The target was a bacterial anti-sigma factor antagonist.

Target sequence: MEMKPRMVGNVAVLAITGRLDANTVPPVQQWLEQATGAPGARVLVDLSETTFVDSTALATLVSALKRCQQGQGEFALCGLRRPVLMIFELTRLDKAFTIFVDADHALSVLNA

Starting minibinder sequence: MSPRREEEKRRELERLLRELREHGSDFDAFLDISVRVLKMLDRFGPDEESLSRISEAFDEVLNN

All structures and outcomes here were computed rather than measured, with each effect judged by comparing predicted interfaces.

## Round 1: S34I

S34I, in the binder's second helix, ranked worse than the starting design. The serine had hydrogen-bonded to the backbone of target T91 and rested against target L93. With isoleucine, the binder could not be placed reliably. A branched side chain with no hydroxyl probably suited this close approach to the backbone poorly, and S34 stayed.

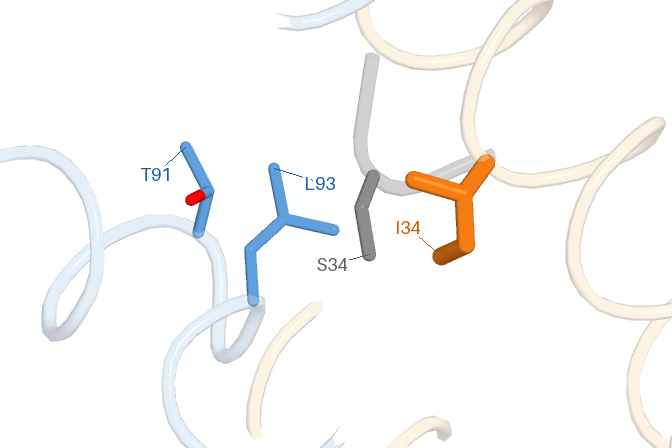
S34I beside target T91 and L93, with the old side chain in gray, the new one in orange and target residues in blue. Each close-up shows one of several predicted models, with close polar atoms joined by dashes; some don't hold up in repeat predictions, and the text doesn't count them.

## Round 2: D59W

D59W, in the third helix, came out far behind in the prediction. The aspartate had formed a salt bridge with target R92, which a bulky, neutral indole cannot do. Losing that pairing was a plausible cause, although the modelled complex was too uncertain to show where the tryptophan went.

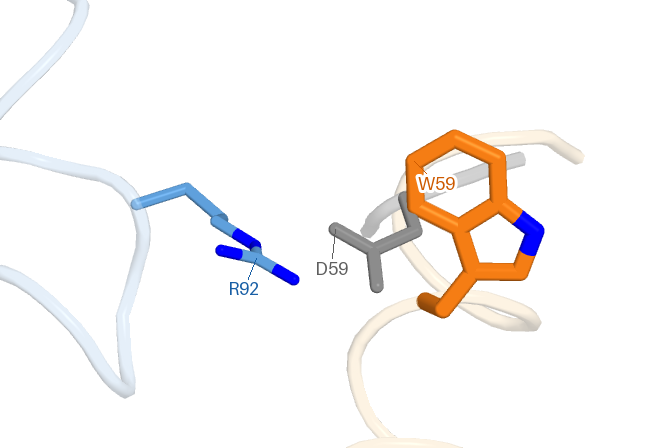
D59W shown with target R92.

## Round 3: F58Y

With F58Y, also in the third helix, the design was expected to be a much stronger binder, and it became the current lead. Both rings lay against target T91 and R92, while the hydrogen bonds from binder S34 to the T91 backbone and from the binder's S55 backbone to R92 disappeared. These contacts did not explain the gain, though a ring carrying a hydroxyl may have better suited the polar groups nearby.

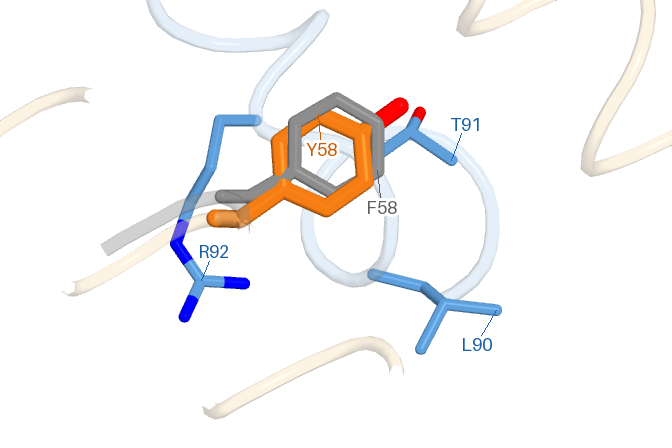
F58Y alongside target L90, T91 and R92.

## Round 4: D59Q

D59Q ranked worse than the current lead and was dropped. The salt bridge to target R92 went, and glutamine found no lasting partner on the target. Since glutamine is polar but neutral, the result suggested that the negative charge itself mattered here.

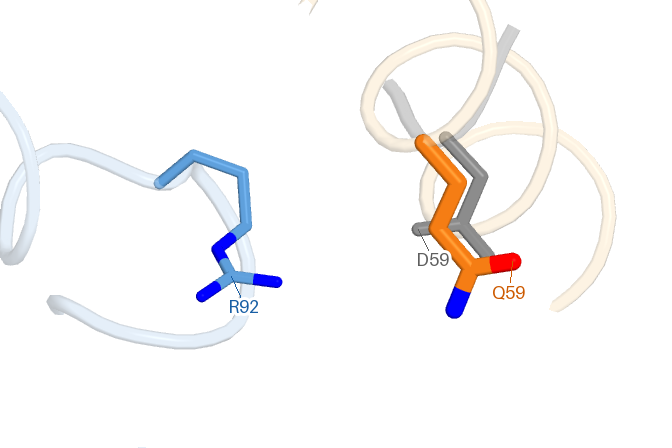
D59Q with target R92.

## Round 5: L38Q

L38Q, in the second helix, came out far ahead and was carried forward with Y58. Leucine had touched target L58, I87 and T91; glutamine kept L58 and I87 and met target S55 in place of T91. Nearby, binder S34 regained its hydrogen bond to the T91 backbone, binder V35 reached target L58, and binder V37 reached T91. Glutamine may have fitted this mixed surface by laying its methylenes against the hydrophobic residues while offering a polar tip near the serine.

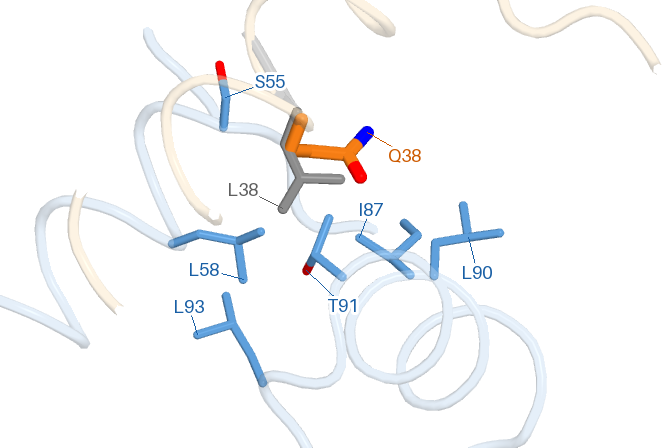
L38Q among target S55, L58, I87, L90, T91 and L93.

## Round 6: Q38M and Y58R

Together, Q38M and Y58R ranked far worse, and neither was kept. The current lead had set Q38 against target S55, L58 and I87, and Y58 against target T91 and R92, but the variant gave no trustworthy arrangement to compare. Methionine removed the polar tip, and arginine may have been repelled by R92. The two effects could not be separated.

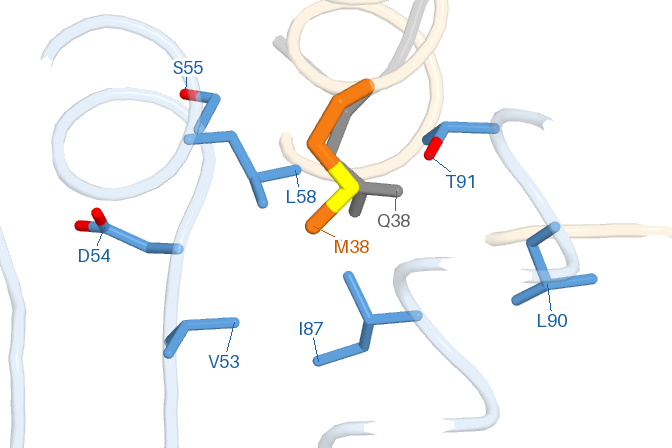
Q38M with target V53, D54, S55, L58, I87, L90 and T91.

## Round 7: F27R and Q38L

Pairing F27R with Q38L, both in the second helix, gave what was expected to be a much weaker binder. Binder position 27 exchanged packing against target A96 for a hydrogen bond to its backbone. Leucine kept the glutamine's neighbours and added target T91, and binder I54 touched target L90. However, binder S34 and V37 lost their links to T91, and binder L31 left target L65. Undoing round 5 could have accounted for the drop, so the arginine's own effect remained unclear.

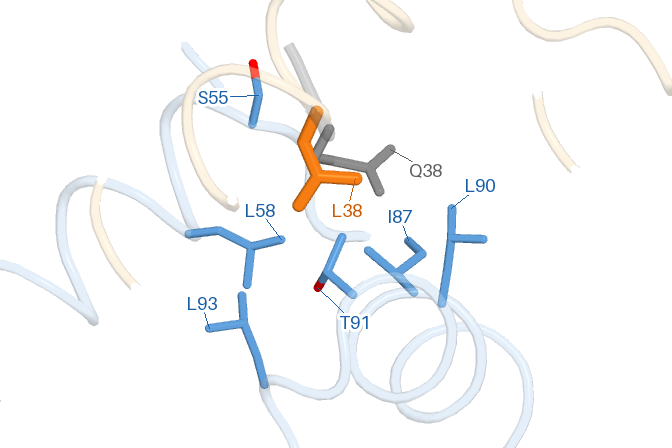
Q38L amid target S55, L58, I87, L90, T91 and L93.

## Round 8: L31T

L31T, in the second helix, came out about level, so the current lead kept leucine. That leucine had covered target V62, L65 and K66. Threonine held on to V62, touched target L93 and hydrogen-bonded to K66, as did the backbone of binder D28. Binder F27 and S34 also gained packing against target Q69 and T91, respectively. These additions apparently offset the smaller hydrophobic surface.

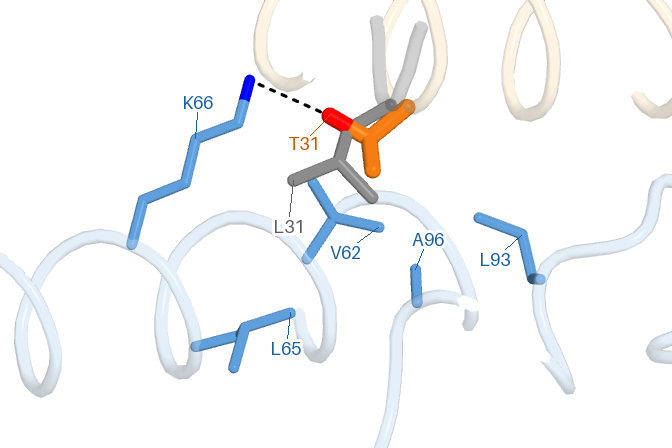
L31T near target V62, L65, K66, L93 and A96.

## Round 9: S25K and L41Y

S25K, in a binder loop, and L41Y, in the second helix, together ranked better, and both entered the current lead. Position 25 had no persistent contact with the target before or after, and tyrosine gave up the leucine's contact with target L90 without replacing it. Packing against target T91 shifted from binder V37 to S34. The contacts offered no clear reason for the improvement, and neither substitution could be credited alone.

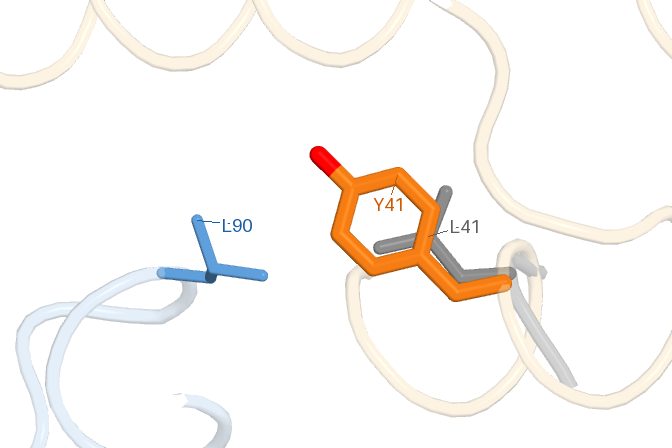
L41Y shown with target L90.

## Round 10: F30E

F30E, in the second helix, came out behind in the prediction. Phenylalanine had lain against target R92, whereas glutamate made no stable contact despite its complementary charge. Binder L62 also lost R92, and binder L31 lost target L65. New backbone hydrogen bonds from binder D28 to target K66 and from binder S55 to R92 did not compensate. From this side, the arginine seemed to prefer a ring to an acid.

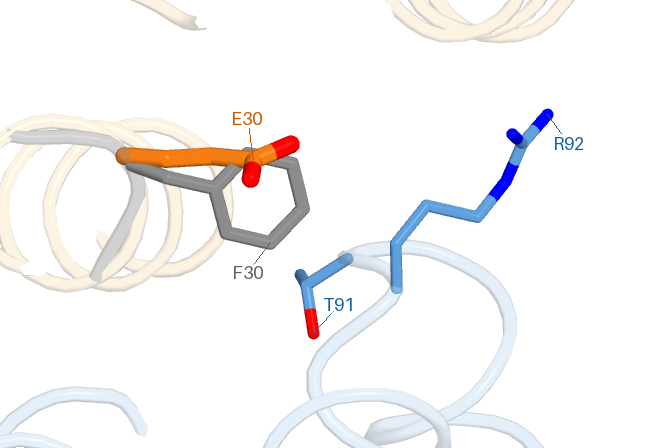
F30E beside target T91 and R92.

## Round 11: F30Y

F30Y left the ranking essentially unchanged and was not adopted. Tyrosine preserved the packing against target R92 and added a hydrogen bond to its backbone, while binder Q38 picked up target T91. Read with round 10, this suggested that the aromatic ring did the useful work and the hydroxyl was merely tolerated.

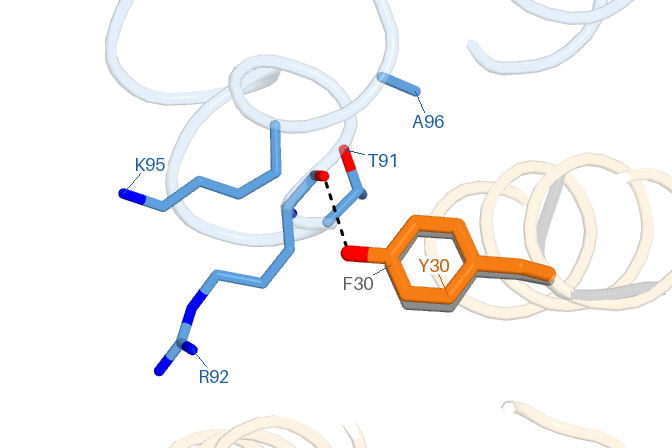
F30Y with target T91, R92, K95 and A96.

## Round 12: S34Q

The S34Q variant was expected to be a far weaker binder. Like serine, glutamine hydrogen-bonded to the backbone of target T91 and touched target L93, and it even bonded to the R92 backbone. But it no longer packed against T91, and binder F27, F30 and L31 lost target A96, R92 and L65, respectively. The longer side chain probably propped this part of the helix away from the target, at a cost the extra hydrogen bond could not repay.

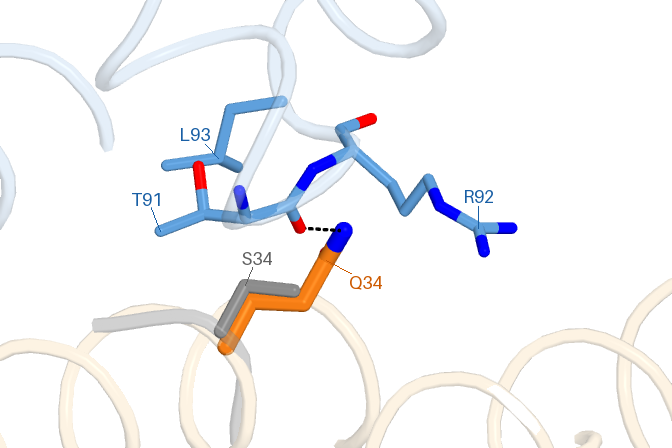
S34Q next to target T91, R92 and L93.

## Round 13: S55E

S55E, in the binder's third helix, ranked about the same, and serine stayed. Its hydrogen bond to target R92 gave way to only a glancing contact from glutamate. That bond therefore looked dispensable, unless general attraction between the opposite charges made up for it.

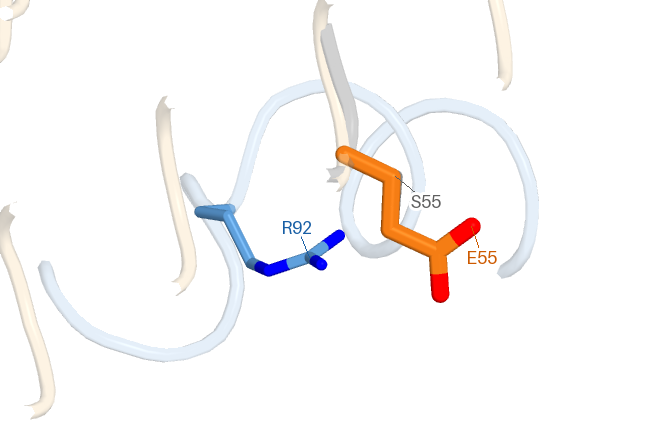
Binder S55E shown with target R92.

## Round 14: D32E and D59I

D32E in the second helix, combined with D59I in the third, came out far behind. Glutamate maintained the salt bridge that D32 had made with target K66. Isoleucine lost the one to target R92, and binder S55 lost its hydrogen bond to the same arginine. Rounds 2 and 4 made D59I the likelier cause, although D32E was never tested alone.

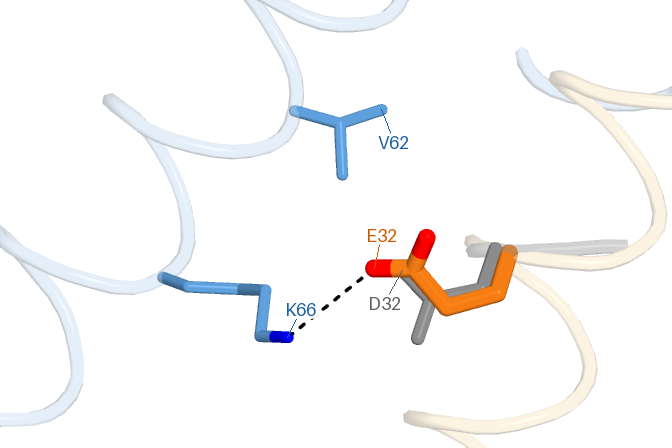
D32E near target V62 and K66.

## Round 15: L31F

L31F ranked far worse than the current lead. Phenylalanine retained the leucine's contacts with target V62, L65 and K66 and extended to L93 and A96, while binder F27 lost its own contact with A96. The wider reach may have reflected crowding, which would fit the smaller threonine having been tolerated here.

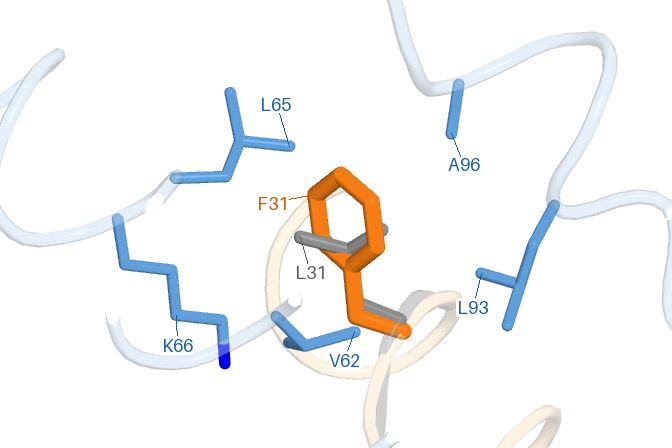
L31F among target V62, L65, K66, L93 and A96.

## Round 16: S55Q and Y58G

With S55Q and Y58G in its third helix, the design was expected to be a much weaker binder. In the current lead, Y58 packed against target T91 and R92 and by now also hydrogen-bonded to the T91 backbone; glycine scarcely reached R92. Glutamine replaced the serine's hydrogen bond to R92 with faint contacts to target E89, L90 and R92, and binder L62 lost the arginine too. New packing by binder F27 on target Q69 and binder Q38 on T91 did not rescue it. Replacing a ring with helix-destabilizing glycine was probably the larger cost, though this pair could not prove it.

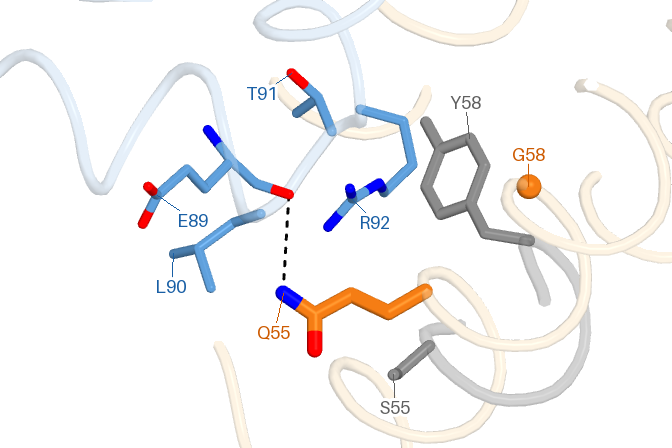
Y58G and S55Q with target E89, L90, T91 and R92.

## Round 17: F30N and Y58F

F30N together with Y58F came out far behind in the prediction. Asparagine lost the packing that F30 had made against target R92. Phenylalanine at binder position 58 still lay against target T91 and R92 but could not hydrogen-bond to the T91 backbone. Binder F27 moved from target A96 to Q69, and binder L31 and L62 lost target L65 and R92, although the binder's S55 backbone gained a bond to R92. Rounds 3 and 10 suggested that both substitutions could have contributed.

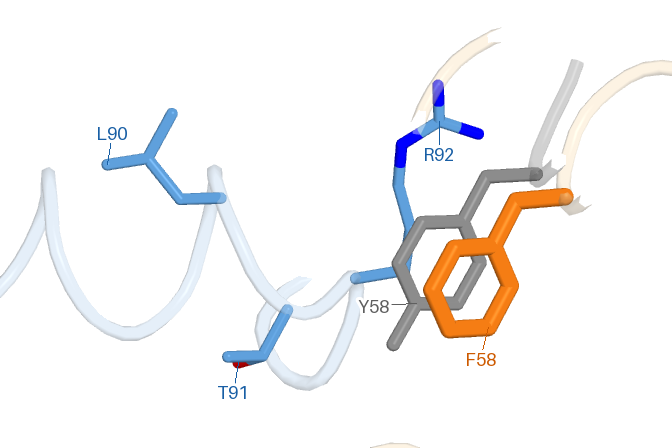
Y58F alongside target L90, T91 and R92.

## The best design

The lead from round 9 was the best overall. It carried S25K, L38Q, L41Y and F58Y, ranked far better than the start, and had a confidently predicted interface.

Final sequence: MSPRREEEKRRELERLLRELREHGKDFDAFLDISVRVQKMYDRFGPDEESLSRISEAYDEVLNN

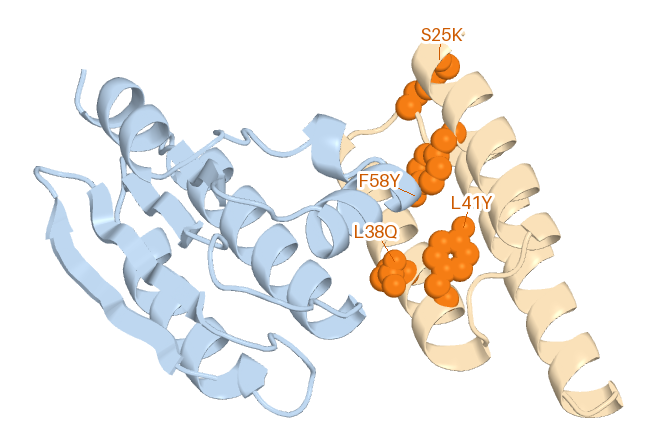
The whole final complex, with the target in pale blue, the binder in pale orange and side chains that differ from the start as orange spheres.

## What the target wants from a binder

The predictions favored surrounding target T91 and R92 with both rings and charge. That meant tyrosine at binder position 58, phenylalanine or tyrosine at 30, and aspartate at 59 for the salt bridge, with binder L62 adding packing. Binder position 55 was more forgiving, accepting glutamate in place of serine.

Along the binder's second helix, they favored a close fit: a small serine at 34 against the target backbone, glutamine over leucine at 38 where target S55 met L58 and I87, and leucine or threonine at 31 against target V62 and K66. The best design also paired binder D32 with target K66 and binder D42 with target S55, and drew packing from binder F27, D28, V35 and L51, though none of these was varied alone.

The changes to avoid, by these predictions, were removing the charge at binder position 59, removing the ring at 30 or 58, and adding bulk at 31 or 34. An extra hydrogen bond or a wider reach was no guarantee of a better rank, particularly when neighbouring side chains lost their packing in exchange.